The target was a polymerase nucleotidyl transferase domain-containing protein from Bacteria candidate phyla.

Target sequence: MTVQDKLKTEKAREIIRGGNLTYVGMFGSFAKGLQNKKSDVDILFNYNKDKKFSLFDMVDIQEQFEELLGRKVDFVPINGIKKEIKEEVLNSVIDIYGQR

Starting nanobody, numbered sequentially along the chain: QVQLVESGGGLVRPGGSLRLSCAASGSDFSSYRYGWYRQAPGKQRELVARITKRGRTAYADSVKGRFTISRDNAKNAVYLQMNSLKPEDTAVYYCNAGRGPGSSENYWGQGTQVTVSS

Here is the predicted structure of the unmutated complex.
């Protein structure tokens, strides 16, 4: 299964639900088809603003995605994208769950 | 089931250091993530440090750079190294174990007192 396929599984949906995530996308080398065997998976996310969400939640969820994918994951909130690269990221991201 | 026992608290002067230990017994130690919480008199319990199953860490802003959480899967132990202690670090420190978001498992120790005073 591809990384994209693994992100669409029921196991991935359980991570999304347990983390109160409202959006998940894949960007970077995997979204562009430029990945190699050592590439990290770049995941863009948003979360339910009515729920508590902290750095502590981020590290837990990041590890859950790493276990699912068998690779290192960069887990990035949509409001945390640097201004200089934001348009490039949003133009290349593959939406996995929810809407931006 | 997991049982957690904290130790290493005490009285220390500002600028000093302490190392807290959390001994875990019962179930599979390596399958849990751990955290250190603290509760000062009249305040709500707050999470100050967390370590995941694979050793990823996170810290509250108030302790970042001064505290270091670690785990030793061979000894079934979690540690909190506290450096550059301040009077505002005075609290009861609690060890916590869980499995992360989506799980209801949540285990607490009885706590260890840390007092930072001149």
């Amino acid at each position: 299964m591809t990384v994209q396929d693994k992100l669409k599984t029921e196991k991935a949906r359980e991570i999304i639900r347990g983390g109160n995530l409202t959006y998940v996308g894949m960007f970077g080398s995997f979204a562009k088809g430029l990945q190699n065997k050592k590439s990290d998976v770049d995941i863009l996310f948003n979360y339910n603003k009515d729920k508590k969400f902290s750095l502590f939640d981020m590290v837990d969820i990041q590890e859950q995605f790493e276990e699912l994918l068998g690779r290192k994951v960069d887990f990035v909130p949509i409001n945390g994208i640097k201004k200089e690269i934001k348009e490039e990221v949003l133009n290349s991201v593959i939406d996995i769950y929810g809407q931006r | 089931q997991v049982q957690l026992v904290e130790s290493g608290g005490g009285l220390v002067r500002p600028g000093g250091s302490l190392r807290l230990s959390c001994a875990a017994s019962g179930s599979d130690f390596s399958s849990y993530r751990y955290g250190w919480y603290r509760q000062a008199p009249g305040k709500q319990r707050e999470l100050v440090a967390r370590i995941t199953k694979r050793g990823r860490t996170a810290y509250a802003d108030s302790v970042k750079g001064r505290f270091t959480i670690s785990r030793d899967n061979a000894k079934n132990a979690v540690y909190l190294q506290m450096n550059s202690l301040k009077p505002e670090d005075t609290a009861v420190y609690y060890c916590n174990a869980g499995r992360g978001p989506g799980s209801s498992e949540n285990y607490w120790g009885q706590g260890t007192q840390v007092t930072v005073s001149s």

All structures and binding effects described here were computed, and only experiments could confirm them.

The first mutant carried R56T in the nanobody's CDR2, where the arginine had rested against target V59 and Q62 and formed a salt bridge with E66. It ranked lower than the starting design. No binding pose could be predicted reliably, but a short, neutral threonine probably could not replace the arginine's reach or charge.

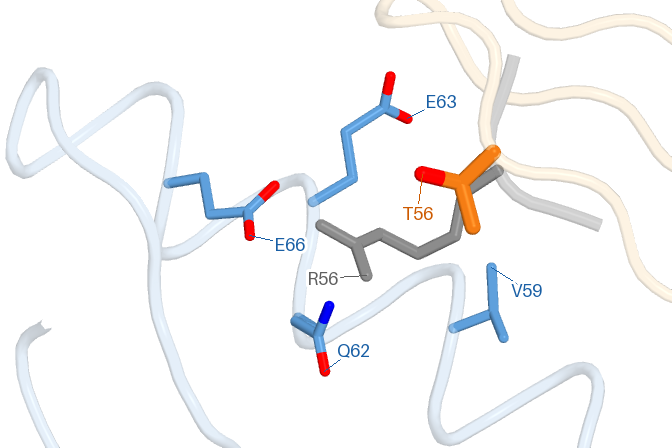
R56T near target V59, Q62, E63 and E66, with the old side chain gray, the new one orange and target residues blue. These views use one predicted model apiece and draw its polar contacts as dashes; the text follows the consensus of the predictions, so the two can differ.

In CDR1, R33K exchanged one positive residue for another at a position that lay against target D60 and paired with its charge. The mutant underperformed in silico and had no dependable pose. Charge alone was apparently insufficient here, perhaps because lysine lacks arginine's broad, flat end.

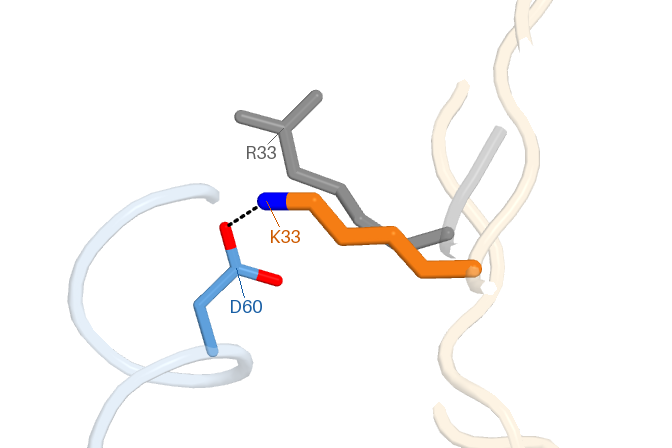
R33K beside target D60.

T52H replaced a CDR2 threonine that nestled against target V59 and E63 and hydrogen-bonded to the latter. The modelled interaction got weaker, and the nanobody's placement became uncertain. A histidine ring may have been too bulky for the space.

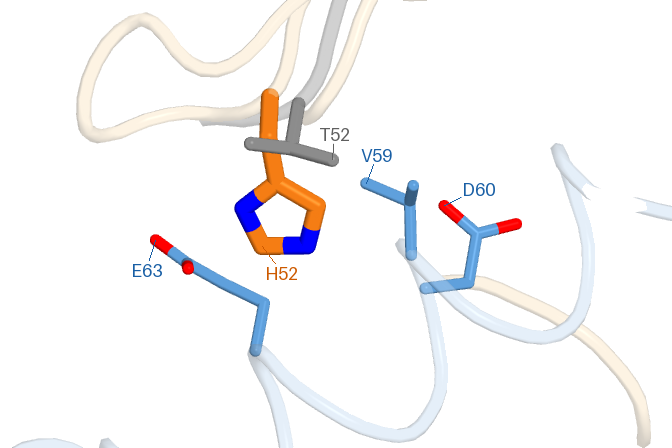
T52H with target V59, D60 and E63.

R50I/Y59F changed two CDR2 residues: R50 leaned on target F56 and formed a salt bridge with D60, while Y59 only grazed F56. The pair ranked lower and gave no reliable pose. Losing the salt bridge was a plausible cause, although neither substitution was tested alone.

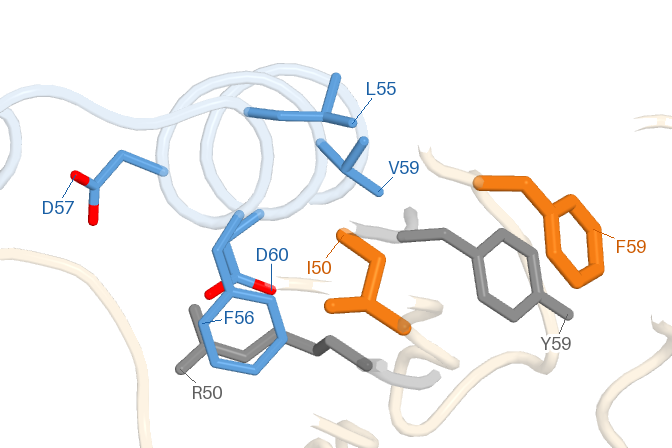
R50I/Y59F near target L55, F56, D57, V59 and D60.

R54I/Y59E altered the same peripheral tyrosine together with CDR2 residue R54, which contacted target E63, hydrogen-bonded to it through the backbone and paired with E66. This mutant underperformed the starting design in silico, with its pose unresolved. Removing a positive charge and adding a negative one probably suited the acidic surface poorly, but the two effects could not be separated.

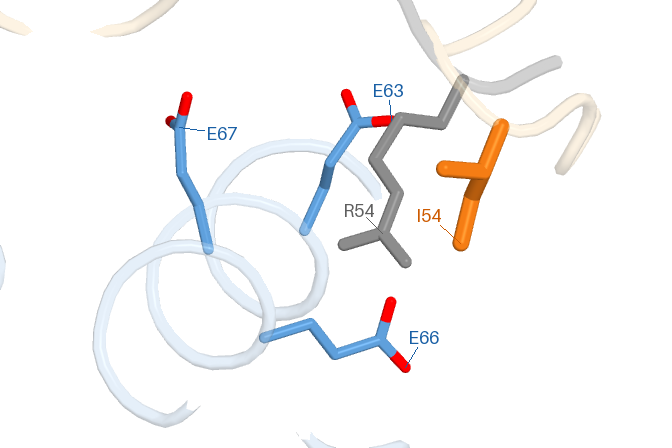
R54I facing target E63, E66 and E67.

R33Y put an aromatic ring in place of the arginine paired with target D60. It outperformed the starting design in silico and became the best design so far. Y33 gave up the salt bridge but lay against both D60 and E63 of the target. Taken with the lysine result, this suggested that a broad, flat side chain mattered more here than a positive charge.

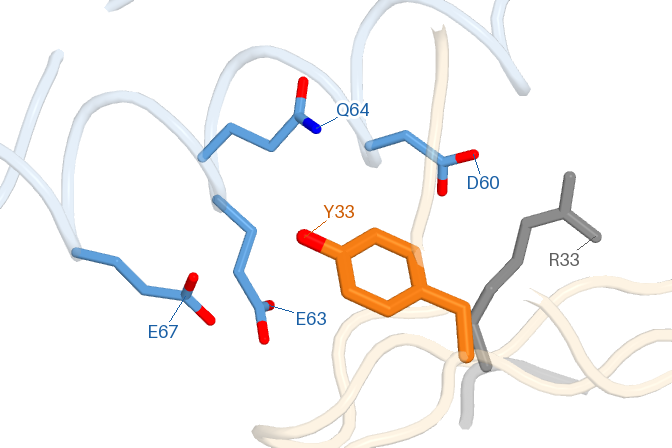
R33Y among target D60, E63, Q64 and E67.

With Y33 carried forward, R54S shortened the arginine that contacted target E63 and formed a salt bridge with E66. The ranking was essentially unchanged, and the substitution was not adopted. S54 kept the backbone hydrogen bond to E63 and added one through its side chain, which may have offset the lost salt bridge.

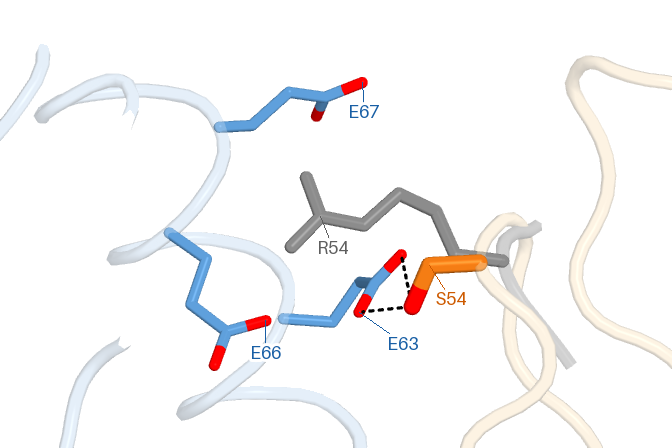
R54S beside target E63, E66 and E67.

T52N placed an amide where the nanobody's threonine had touched target V59 and hydrogen-bonded to E63. The modelled interaction got much weaker, and no trustworthy pose emerged. Since asparagine and histidine can both form hydrogen bonds, the position seemed to depend on threonine's compact pairing of a hydroxyl with a methyl group.

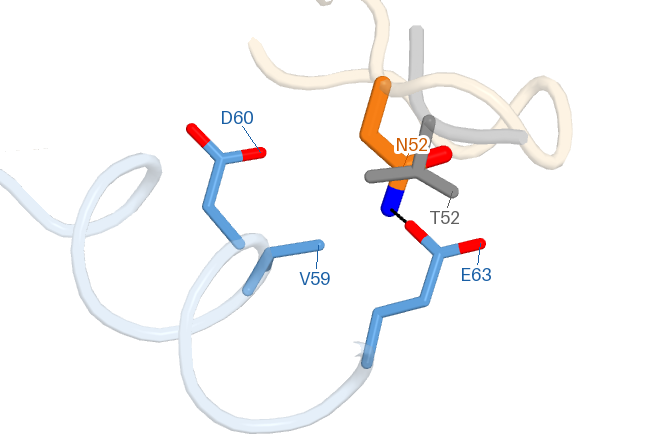
T52N near target V59, D60 and E63.

R56Y replaced an arginine that, in the best design so far, lay along target V59 and Q62 and formed salt bridges with E63 and E66. The mutant ranked lower. Y56 rested against E66 and hydrogen-bonded to it, and nanobody P101 gained packing against target Q64. These contacts apparently did not make up for the missing charge, which threonine had also lacked.

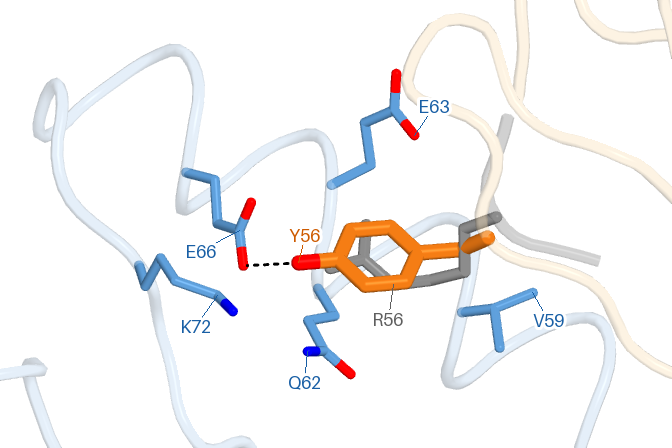
R56Y with target V59, Q62, E63, E66 and K72.

In CDR3, G100L added a branched hydrophobic side chain to a glycine that only brushed target Q64. It underperformed by a wide margin in silico and could not be placed with confidence. Leucine may have crowded the interface or disfavored the shape of the loop.

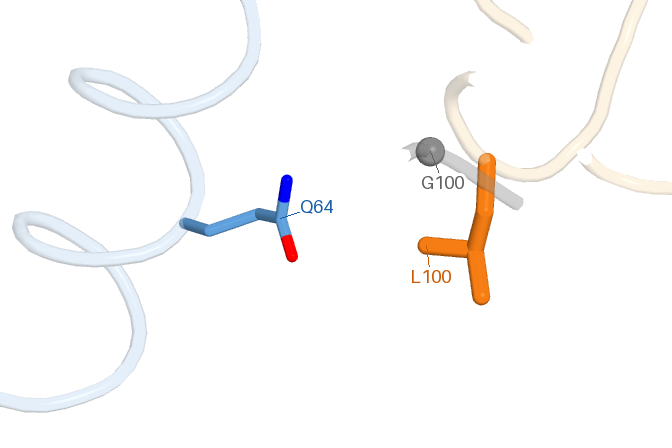
G100L next to target Q64.

T57A/G100P combined a proline at that glycine with the trimming of a CDR2 threonine in faint contact with target V59. The modelled interaction weakened. A57 stayed at the margin, and P100 settled against target Q64, but its neighbor P101 lost its packing against target D60. Either substitution could have been responsible.

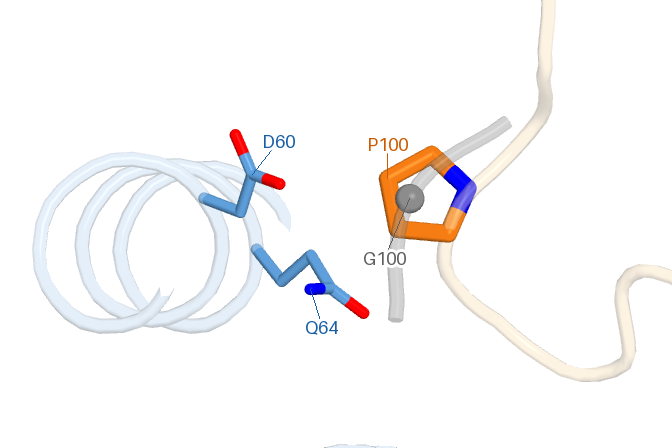
G100P near target D60 and Q64.

R54S/S104E removed the arginine beside target E63 and E66 and changed a CDR3 serine that had no lasting target contact. The pair ranked about level with the best design so far and was set aside. S54 again hydrogen-bonded to E63, while E104 found no steady partner, which probably explained why its negative charge was tolerated.

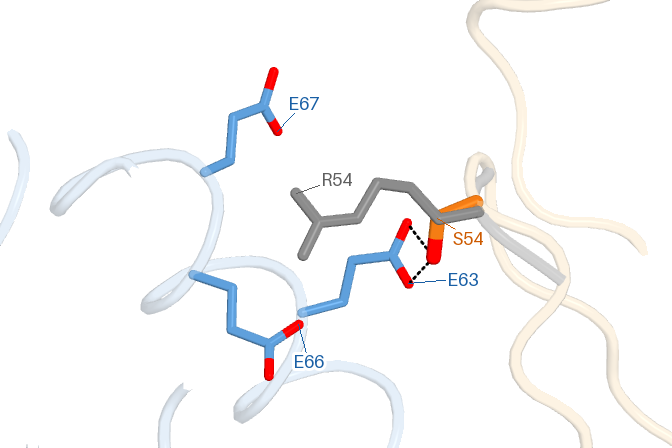
R54S with target E63, E66 and E67.

R54D reversed the charge of the same arginine facing target E63 and E66. This mutant ranked far lower and yielded no reliable pose. Because neutral serine had been tolerated, the likely cause was repulsion between the aspartate and the target's glutamates, more than the loss of arginine itself.

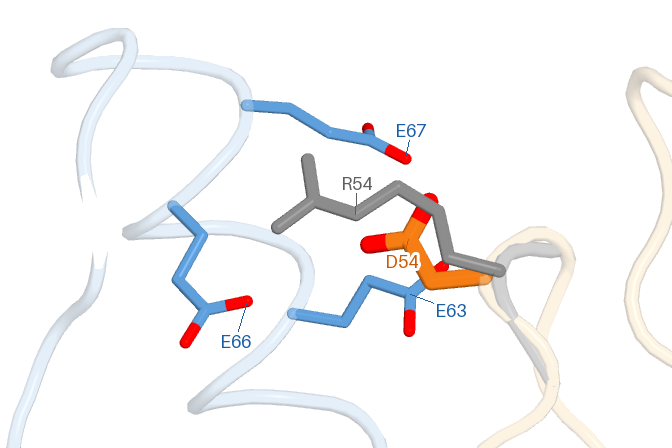
R54D laid onto the earlier design's pose, near target E63, E66 and E67.

R54S/R56K changed both CDR2 arginines that engaged target E63 and E66, of which R56 also touched V59 and Q62. The modelled interaction got stronger, and both substitutions joined Y33 in the best design so far. K56 kept the salt bridges to E63 and E66 and the Q62 contact but left V59. S54 hydrogen-bonded to E63, while nanobody K53 lost its backbone bond to that residue. As R54S alone had made little difference, the gain probably came from lysine or its pairing with serine, though the contacts did not show why.

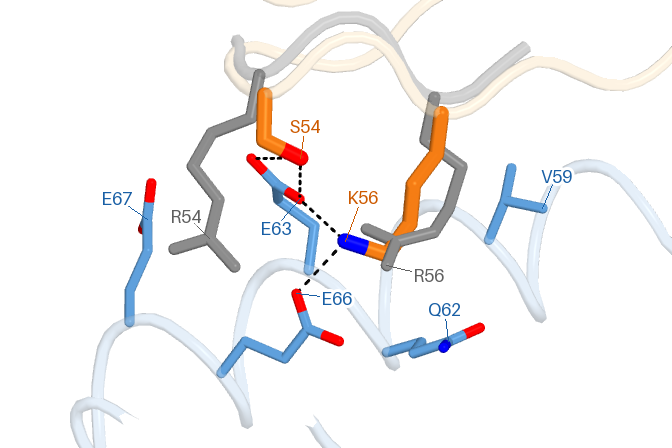
R54S/R56K among target V59, Q62, E63, E66 and E67.

On this new background, T57A/G100P again changed a threonine that skimmed target V59 and a glycine that now grazed D60 and Q64. The mutant underperformed in silico. P100 met target Q64, nanobody R50 gained packing against target D60, and A57 remained peripheral. The added contacts did not account for the decline.

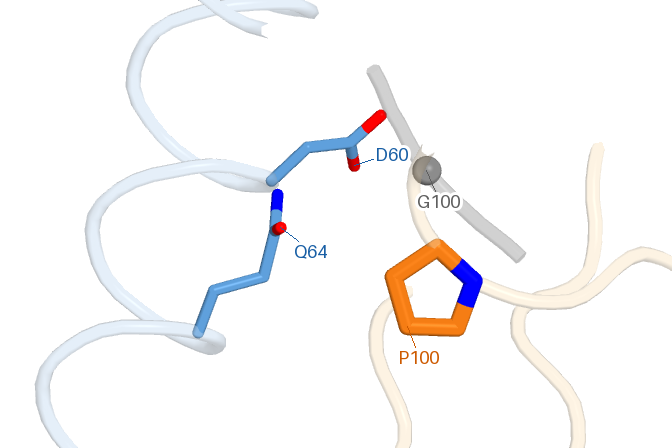
G100P beside target D60 and Q64.

T57A was then made alone, at the position in light contact with target V59. It ranked lower, although alanine touched V59 just as lightly and nanobody P101 gained packing against target Q64. Threonine may have supported the conformation of CDR2. The result also suggested that T57A could have contributed to both declines seen with G100P.

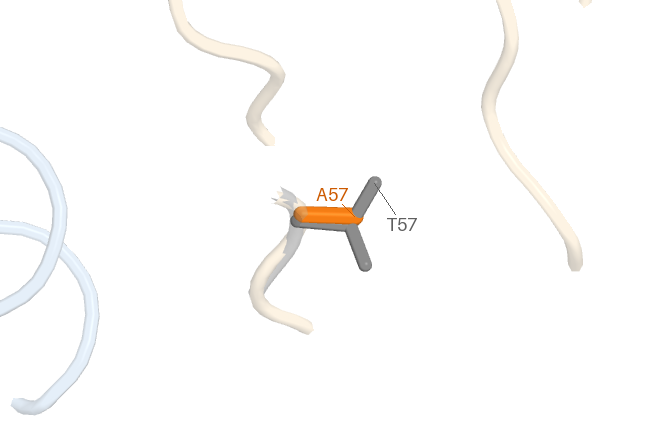
T57A, with no target residue close enough to be drawn.

G98N/G100P replaced two CDR3 glycines: G98 had no persistent target contact, and G100 brushed target D60 and Q64. The pair outperformed the best design so far in silico and was kept. Neither new residue gained contacts, but nanobody P101 left target D60 and packed against E14, I15 and Q64. Replacing flexible glycines may have steadied the loop in a shape that reached this patch, although neither substitution could be credited alone.

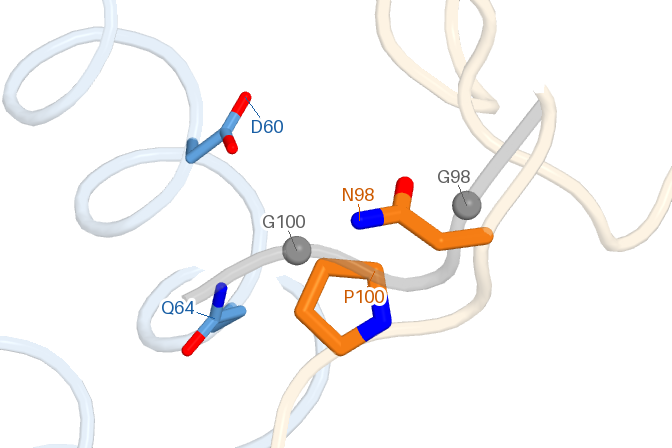
G98N/G100P with target D60 and Q64.

P101V exchanged the CDR3 proline now resting on target E14, I15 and Q64 for valine. The modelled interaction got weaker. V101 retained only the Q64 contact, suggesting that the proline's ring or its constrained backbone helped the loop reach the other two residues.

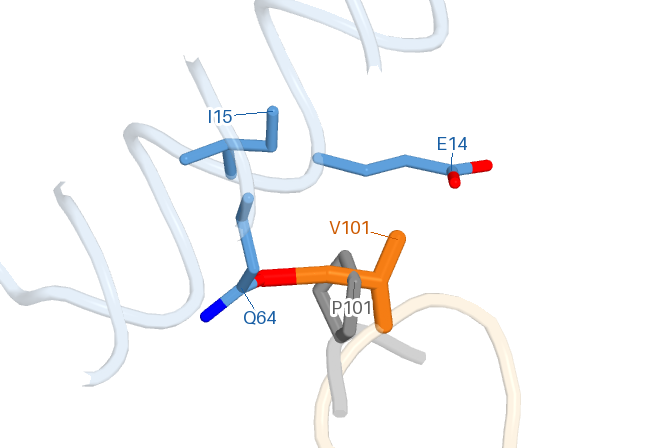
P101V near target E14, I15 and Q64.

A58P/P101R changed that proline along with a CDR2 alanine seated against target L55, F56 and V59. The mutant ranked lower and was not kept. P58 preserved the hydrophobic contacts, and R101 touched target E14 and I15 but lost Q64. Nanobody T52 also lost its packing against target V59. Either loop may have been disturbed, and the paired substitutions left the cause open.

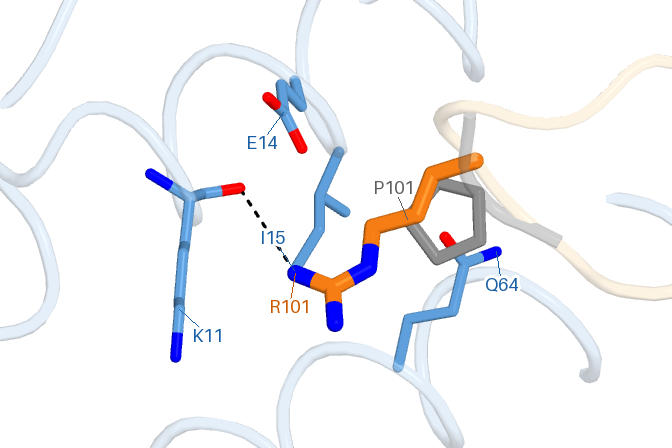
P101R with target K11, E14, I15 and Q64.

The best design overall carried R33Y/R54S/R56K/G98N/G100P. It ranked far higher than the starting nanobody, and its interface was predicted with confidence.

Final sequence: QVQLVESGGGLVRPGGSLRLSCAASGSDFSSYYYGWYRQAPGKQRELVARITKSGKTAYADSVKGRFTISRDNAKNAVYLQMNSLKPEDTAVYYCNANRPPGSSENYWGQGTQVTVSS

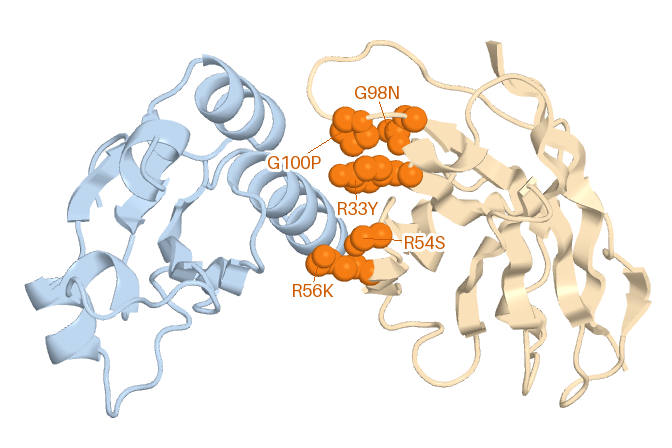
The whole final complex, with the target pale blue, the nanobody pale orange and the side chains that differ from the start as orange spheres.

Overall, the predictions favored a binder that matched a helical surface bearing a hydrophobic patch beside a run of acidic residues. CDR2 carried most of the interface. Nanobody A58, R50 and framework L47 covered the patch formed by target L55, F56 and V59, while R50, K53 and K56 supplied positive charges for target D60, E67 and the E63 and E66 pair, respectively. On the nanobody, the preferred side chains were a long, positive one at 56, a compact threonine at 52 and a flat tyrosine at 33, with either serine or arginine accepted at 54. In CDR3, the predictions favored N98 and P100 together, with P101 reaching target E14, I15 and Q64.

The changes to avoid, by the same predictions, were above all aspartate at nanobody position 54, asparagine at 52 and leucine at 100. Smaller penalties came with histidine at 52, lysine at 33, neutral residues at 56, valine at 101 and alanine at 57, even though that last position hardly met the target.